# A nanobody against a Dermacoccus recombinase family protein

A glutamate stands out among the valines of a strand at this site, a negative charge on a largely hydrophobic surface. The target is a recombinase family protein from Dermacoccus, possibly a single domain of it, and the binder is a 122-residue nanobody. All structures and binding outcomes here are computational predictions, and none was measured.

Target sequence: MARPQVTTYGYARVSTDKQRASLDTQREALVSRGIEARHVYADVCSGAKKSRPEFDALVRAVDDGDVIVCSKIDRLGRTMFETMETVLDLAQRGVVVETDDMGVLDPHSAAGEAQINLMLAFAQFERRRLIERTNEGVARARAQGKKLGRPTKVTPSLRSAMIAAHESGMSISEIARLHGMSRDTVRRALSGSRPTP

Starting nanobody: QVQLVESGGGSVQPGESLRLSCQASGRTLSDLALAWYRQAPGKQRELVARIYGERNAQYGDSAWGRFTISRDNTRNTVYLQMTSLNVEDTAVYYCNGRSNGFFGGGPASDYWGRGTQVTVSS

Folding the sequences together gives this model.
Amino acid sequence: MARPQVTTYGYARVSTDKQRASLDTQREALVSRGIEARHVYADVCSGAKKSRPEFDALVRAVDDGDVIVCSKIDRLGRTMFETMETVLDLAQRGVVVETDDMGVLDPHSAAGEAQINLMLAFAQFERRRLIERTNEGVARARAQGKKLGRPTKVTPSLRSAMIAAHESGMSISEIARLHGMSRDTVRRALSGSRPTP
Amino acid sequence: QVQLVESGGGSVQPGESLRLSCQASGRTLSDLALAWYRQAPGKQRELVARIYGERNAQYGDSAWGRFTISRDNTRNTVYLQMTSLNVEDTAVYYCNGRSNGFFGGGPASDYWGRGTQVTVSS
């Protein structure tokens, strides 16, 4: 039986307007793989901007059997959870997702169907763990008198403390252990720029 | 152990047709997205055609309108039917299979055949 005509789409994304050359490179890579230029959707998503209007349009345009291609899976979401939920939503609608780093998820194959079921179970498990960690973090912050909020990087006062400790002879490893951070994070905080060997 | 073996290459004259075959062993083709790539001397390897599932095909610019990819899961084989061949189609043609490595799946794998030569000359 003949199947309906299906379309292969590309999706590209960069985090700032200043990275438009990188966006052009992603577009060219998608077109070189045989995707028509008019089917390549692209977003510029700054760190504060949550909107993905081209991706939203792409999600509305795809139908059962269509394919979405992007160079890396992280183009489809800001976090692993968001990315997994996006991929699962597309797959449950019959959309094939392909990336160079993760290969092909084809929901119409037996292997793809089994994979979707595994991803659903994993996503549910990880969602429960995230809720538990958030509740623990809020409880700990209340117990310690901390302002509720989200520190996403080294604060100025923490950086000052790290600098002072390092100047008094504490190693980068000791500072990382003391503050529960990676050595790379501490090294960045101490330098303000990335030293080259 | 997955092997992809191409066959059906050879020498033809411009305007003729040729059908390439790629047979898989060690794995069922139904689990893979399958593609044909080609590489002409001095050029980068380029996509010729890719098939998802049984009938969702994507074609590279050079193949559009002239080539057809298809699969036969009962024979564990993918085909490339080439028509209206010209000298620019001279290349080594490679079969490719790509598995699923998404989120908790098995290892993502990218399988390549050894290639089959297609030569178009008058």
């Amino acid at each position: 039986m003949a199947r309906p005509q299906v379309t292969t789409y590309g999706y590209a994304r960069v985090s700032t307007d200043k990275q438009r050359a990188s966006l052009d490179t992603q577009r060219e890579a998608l077109v070189s793989r045989g995707i028509e230029a008019r089917h390549v959707y692209a977003d510029v998503c700054s760190g504060a901007k949550k909107s993905r209007p081209e991706f939203d349009a792409l999600v509305r345009a795809v139908d059962d059997g269509d394919v979405i291609v992007c160079s890396k899976i992280d183009r489809l979401g800001r976090t692993m959870f968001e990315t997994m939920e996006t991929v699962l939503d597309l797959a449950q609608r019959g959309v094939v997702v392909e990336t160079d780093d993760m290969g092909v998820l084809d929901p119409h194959s037996a292997a793809g169907e089994a994979q979707i079921n595994l991803m659903l179970a994993f996503a549910q498990f990880e969602r429960r763990r995230l809720i538990e960690r958030t509740n623990e973090g809020v409880a700990r912050a209340r117990a310690q008198g901390k302002k509720l909020g989200r520190p996403t990087k080294v604060t100025p006062s923490l950086r000052s403390a790290m600098i002072a400790a390092h100047e008094s002879g504490m190693s980068i490893s000791e500072i990382a252990r003391l503050h529960g951070m990676s050595r790379d994070t501490v090294r960045r905080a101490l330098s303000g720029s990335r030293p080259t060997p | 152990q997955v092997q992809l073996v191409e066959s059906g290459g050879g020498s033809v004259q411009p305007g003729e047709s040729l059908r390439l075959s790629c047979q898989a062993s060690g794995r069922t083709l139904s689990d893979l997205a399958l593609a044909w790539y080609r590489q002409a001397p001095g050029k980068q390897r380029e996509l010729v055609a890719r098939i998802y599932g049984e009938r969702n095909a994507q074609y590279g610019d050079s193949a559009w309108g002239r080539f057809t990819i298809s699969r036969d899961n009962t024979r564990n084989t993918v085909y490339l039917q080439m028509t209206s061949l010209n000298v620019e189609d001279t290349a080594v043609y490679y079969c490719n299979g790509r598995s699923n490595g998404f989120f908790g799946g098995g290892p993502a794998s990218d399988y390549w055949g050894r290639g089959t030569q297609v030569t178009v000359s008058s």

Residues are numbered sequentially along each chain, without an antibody numbering scheme. Each round altered the best design so far and was compared with it.

## CDR2 and the edge of the site

Round 1 made the change A57I in CDR2, where the alanine had no steady contact with the target. The design ranked better, and I57 was carried forward. The isoleucine only grazed target V6, but binder R55 gained packing and a hydrogen bond with target H108, and binder Q58 bonded to the backbone of target G34. The branched side chain may have helped by positioning its neighbours.

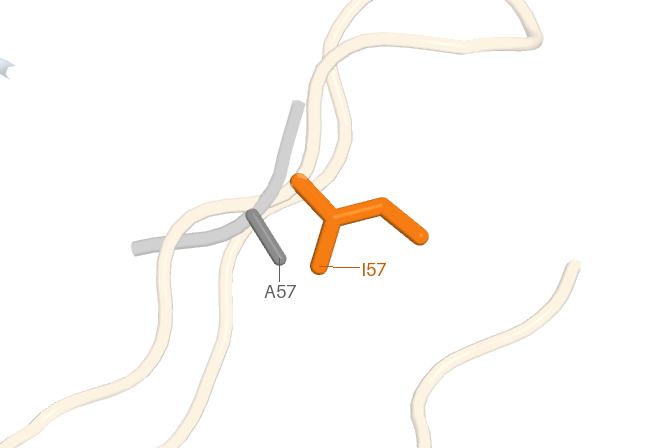
A57I, with no target residue near enough to draw; close-ups show the old side chain in gray, the new one in orange and target residues in blue. These views use one predicted model apiece and draw its polar contacts as dashes; only those that persist from model to model count as bonds in the text.

Round 2 tried G53T, at a glycine whose backbone hydrogen-bonded to target D106. The calculation disfavored it, and G53 stayed. No reliable pose emerged, so the cause was uncertain, though a side chain that branches close to the backbone may fit this turn poorly.

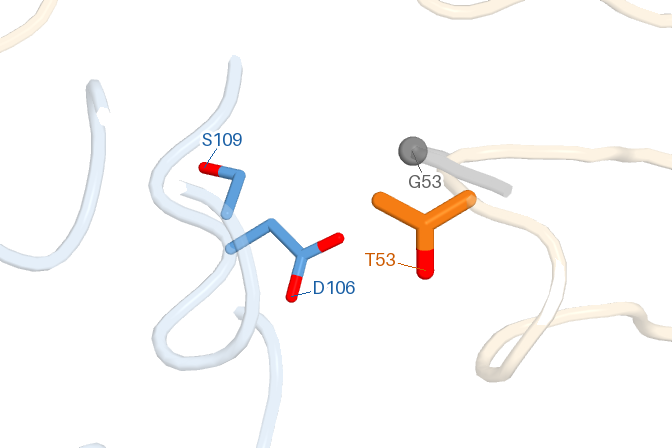
G53T beside target D106 and S109.

## CDR3 and the strand around target V104

N100S/G101R followed in round 3. Binder N100 had packed against target V104 and bonded to its backbone, while binder G101 paired backbone to backbone with target M102. The result was a predicted loss, and the pair was dropped. The variant could not be placed with confidence. Serine may have been too short, or arginine too bulky for such a close approach.

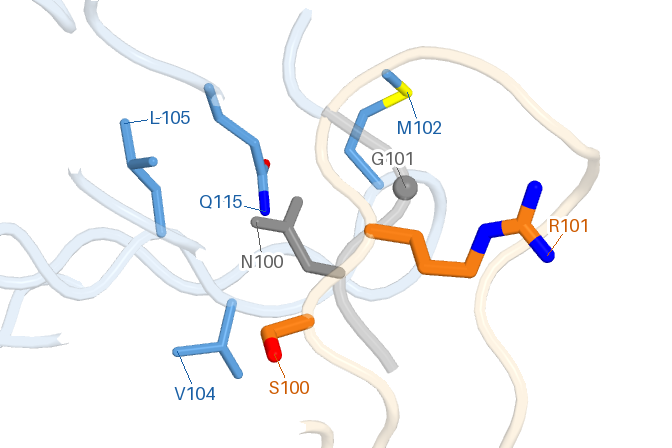
N100S/G101R with target M102, V104, L105 and Q115.

Round 4 combined A33L/F103N. A33, in CDR1, had rested on target V104. Binder F103 had lain against target M84, M119 and F122, with a backbone hydrogen bond to target Q115. This design ranked far worse and was discarded. With no dependable pose, neither change could be singled out: leucine might have crowded the valine, and asparagine would cover a greasy helical surface poorly.

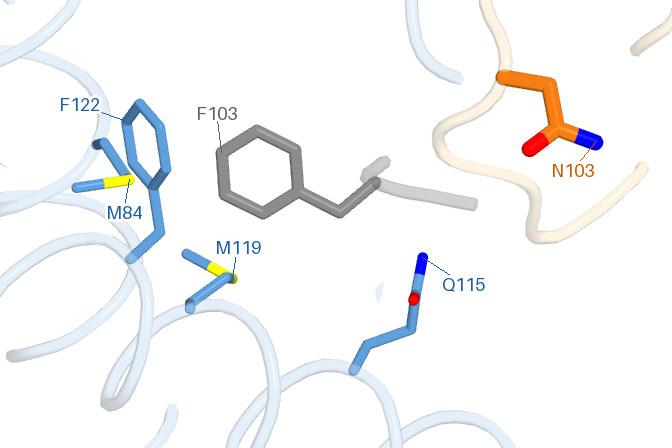
F103N, with the variant laid onto the earlier design's pose, near target M84, Q115, M119 and F122.

In round 5, R98S replaced an arginine that formed salt bridges with target E98 and D100 and packed against target G103 and V104, although it also lay near the positive target R33. The change was predicted to be strongly deleterious, so R98 remained. The model settled on no convincing pose. Serine has neither the reach nor the charge to engage the acidic pair, which probably mattered more than any repulsion relieved.

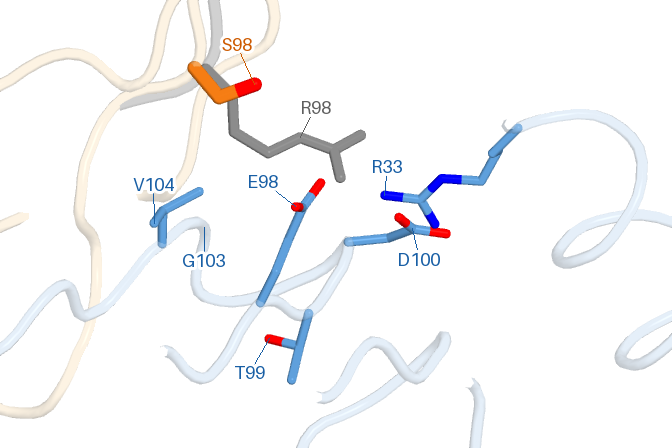
R98S amid target R33, E98, T99, D100, G103 and V104.

Round 6 tested L34V/G105A. Binder L34 had no steady target contact, and binder G105 only brushed target Q115. The pair outperformed the best design so far in silico, and both changes were kept. V34 still made no steady contact, and A105 still only brushed the glutamine. Elsewhere, binder Q58 lost a hydrogen bond to target T8, and binder D61 no longer lay near the like-charged target E36. These contacts offered no clear explanation, though alanine may have stiffened the glycine-rich CDR3.

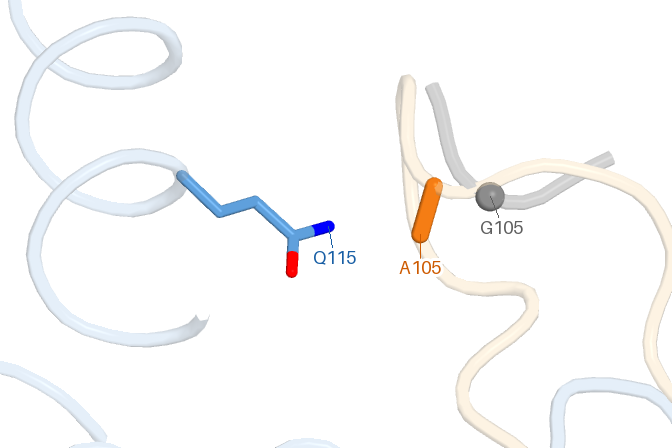
G105A next to target Q115.

Round 7 introduced S99T/A105F, at a serine that paired with the backbone of target V104 and at the alanine skimming target Q115. It ranked worse and was not retained. T99 preserved the pairing, F105 packed against target Q115 and L118, and binder R50 gained a salt bridge with target E98. However, binder F103 lost its backbone bond to target Q115, and binder N56 stopped packing on target G65. One or both larger side chains may have nudged the loops out of place.

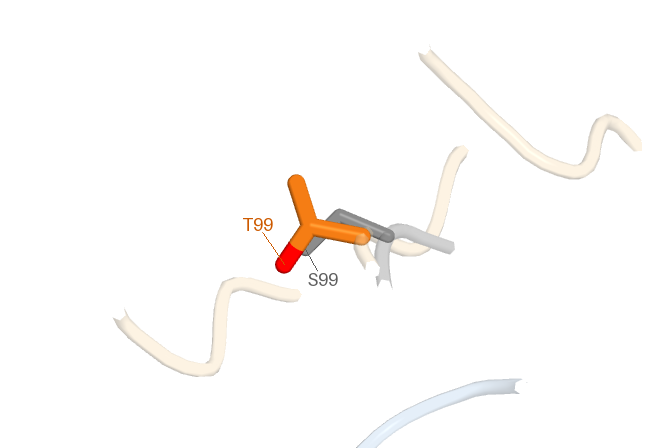
S99T, with no target residue close enough to be drawn.

## The CDR2 rim and the hydrophobic pocket

N56T was the sole change in round 8. The asparagine had packed on target V6 and G65 and bonded to the G65 backbone. The substitution was predicted to be neutral and was not adopted. Threonine kept only the V6 contact, and binder F103 lost its backbone bond to target Q115, suggesting that neither hydrogen bond was decisive.

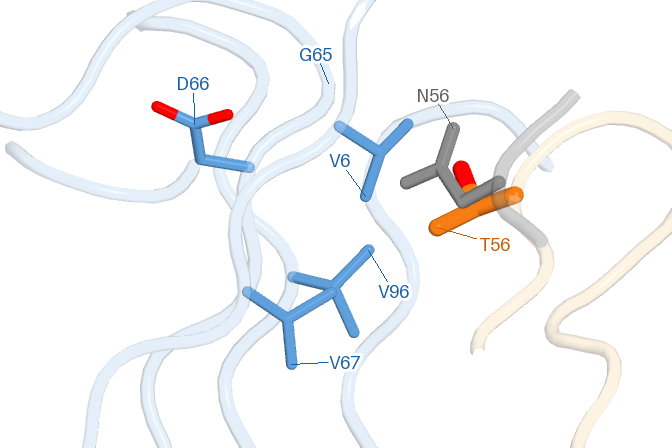
N56T among target V6, G65, D66, V67 and V96.

Round 9 enlarged adjacent CDR3 rings with F102W/F103Y. Binder F102 had filled a pocket lined by target I73, V87, V97 and M102 through L105, while binder F103 touched target M119. Both had backbone bonds to target Q115. A large predicted loss followed, and the phenylalanines stayed. W102 retained most pocket contacts and added hydrogen bonds to the target backbone. Y103 still touched the methionine but lacked the Q115 bond, and binder N100 stopped packing on target V104 and L105. The bigger, more polar rings plausibly disturbed the loop's fit.

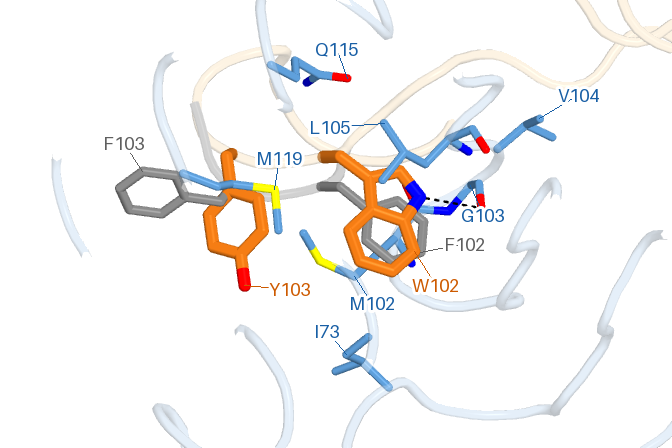
F102W/F103Y with target I73, M102, G103, V104, L105, Q115 and M119.

Round 10 made F102Y alone, adding a hydroxyl to the ring in that pocket. The calculation strongly disfavored it, and it was set aside. Tyrosine hydrogen-bonded to target T99 and the backbones of target V97 and G103, while binder N100 lost its contacts with target L105 and Q115. The new bonds apparently did not repay the cost of fitting a polar group into a snug hydrophobic space.

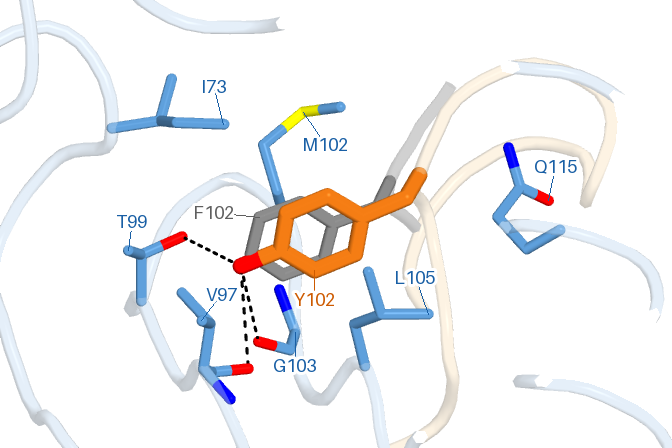
F102Y with target I73, V97, T99, M102, G103, L105 and Q115.

Round 11 paired G53N/N56T, at the binder residues that bonded to target D106 and the backbone of target G65, respectively. This brought a predicted gain, and both changes were carried forward. N53 hydrogen-bonded to target D106 and packed against it and H108. T56 bonded to the G65 backbone and touched target V96. Since N56T alone had been neutral, the gain probably came from N53 or from the combination. Unlike threonine, asparagine tolerates many backbone shapes typical of glycine, which may explain the contrast with round 2.

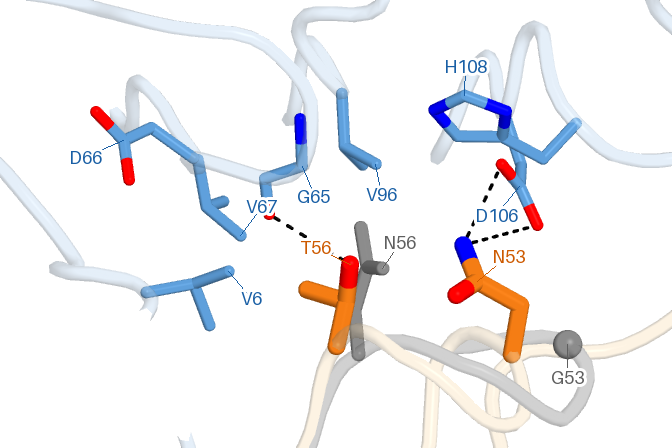
G53N/N56T with target V6, G65, D66, V67, V96, D106 and H108.

## The aromatic contacts of CDR3 and CDR2

S99T/F102Y was tried in round 12. Binder S99 had paired with the backbone of target V104, and the pocket around binder F102 now included target T99. The design underperformed in silico and was dropped. The threonine maintained the pairing, but tyrosine packed only on target M102 and L105. Binder A108 gained a backbone bond with target D101, while binder N100 and F103 lost contacts. The ring appeared to have slipped out of the pocket's depth.

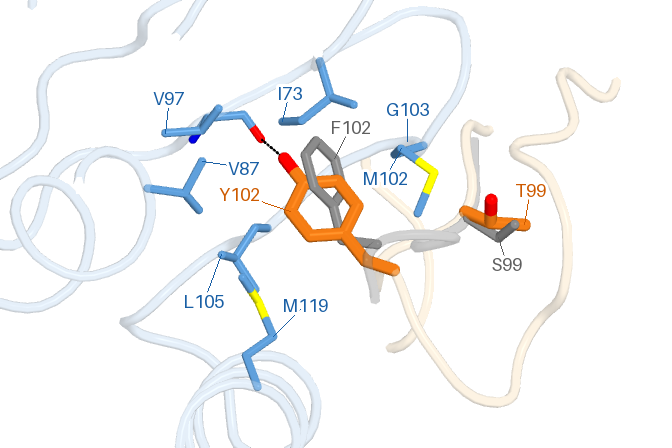
S99T/F102Y, showing Y102 with target I73, V87, V97, M102, G103, L105 and M119.

Round 13 combined F102Y/D110N, changing the pocket phenylalanine and a CDR3 aspartate with no steady target contact. It ranked far worse, and neither change was kept. Y102 touched only target M102 and Q115, and N110 made no steady contact. Binder R98 also stopped packing on target E98 and G103. Poor filling of the pocket was a likely contributor, while the contacts did not reveal the role of D110N.

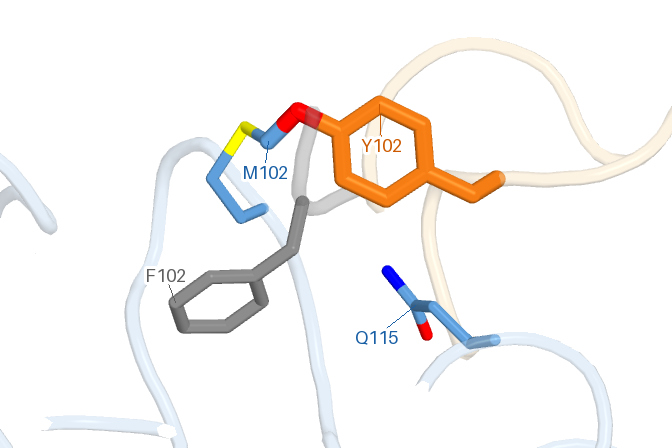
F102Y near target M102 and Q115, with the old binder laid onto the new pose.

Round 14 turned to CDR2 with Y52E/I57L. Binder Y52 had covered target V67, V96 and V104 and hydrogen-bonded to target E98, whereas I57 barely reached target V6. The pair was predicted to be highly deleterious and was rejected. No trustworthy pose was found. Glutamate would strip the valines of their aromatic cover and put a negative charge beside E98, a plausible cause, although I57L was never tested separately.

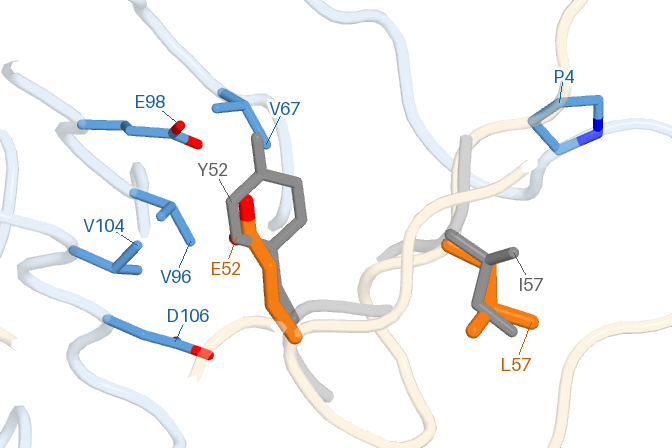
Y52E/I57L with target P4, V67, V96, E98, V104 and D106.

Round 15 applied F102Y alone to the design carrying N53 and T56, where the phenylalanine still reached target V87, V97 and T99. It ranked worse, so F102 stayed. Tyrosine packed on target I73, M102 and M119 instead, and binder F103 lost target I73, T83 and V87. Across these rounds, the hydroxyl seemed costly whether the ring stayed deep in the pocket or shifted away.

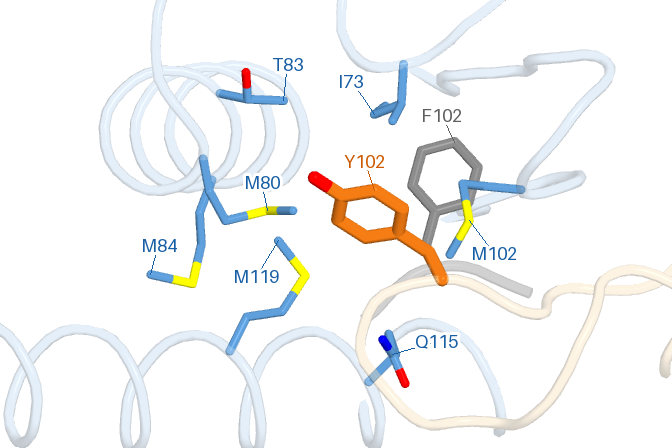
F102Y with target I73, M80, T83, M84, M102, Q115 and M119.

## The complex as a whole

The best design overall came from round 11 and carried L34V/G53N/N56T/A57I/G105A. It ranked far better than the starting nanobody, with moderate confidence in its predicted interface.

Final nanobody: QVQLVESGGGSVQPGESLRLSCQASGRTLSDLAVAWYRQAPGKQRELVARIYNERTIQYGDSAWGRFTISRDNTRNTVYLQMTSLNVEDTAVYYCNGRSNGFFGAGPASDYWGRGTQVTVSS

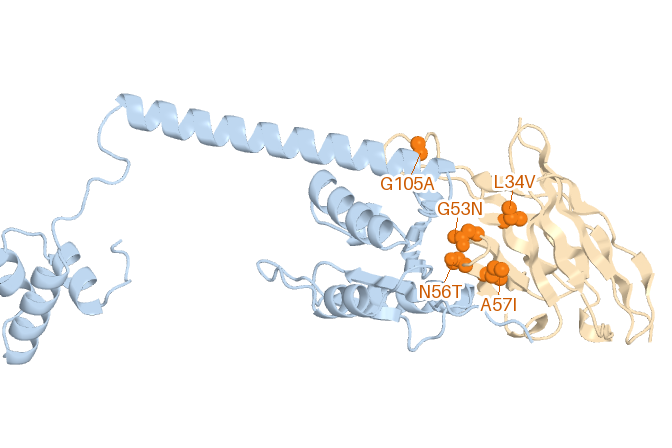
The final complex, with the target in pale blue, the binder in pale orange and side chains that differ from the start as orange spheres.

## What the target wants

The predictions favor phenylalanine at binder position 102, in the pocket formed by target I73, V87, V97 and L105, and arginine at binder position 98, facing target E98 and D100. Single changes supported both. Paired changes also pointed, less directly, to binder F103 on the methionine-rich helical surface, Y52 over the valines and E98 of the target, and A33 and S99, N100 and G101 along the strand around target V104.

At the rim, the calculations favor binder I57, and N53 with T56, the asparagine bonding to target D106. V34 with A105 was also favored, for unclear reasons. They argue against larger or more polar rings in the pocket, loss of the arginine, threonine at binder position 53 and, probably, an acid facing target E98. Extra hydrogen bonds did not make up for a poorer predicted fit in the pocket.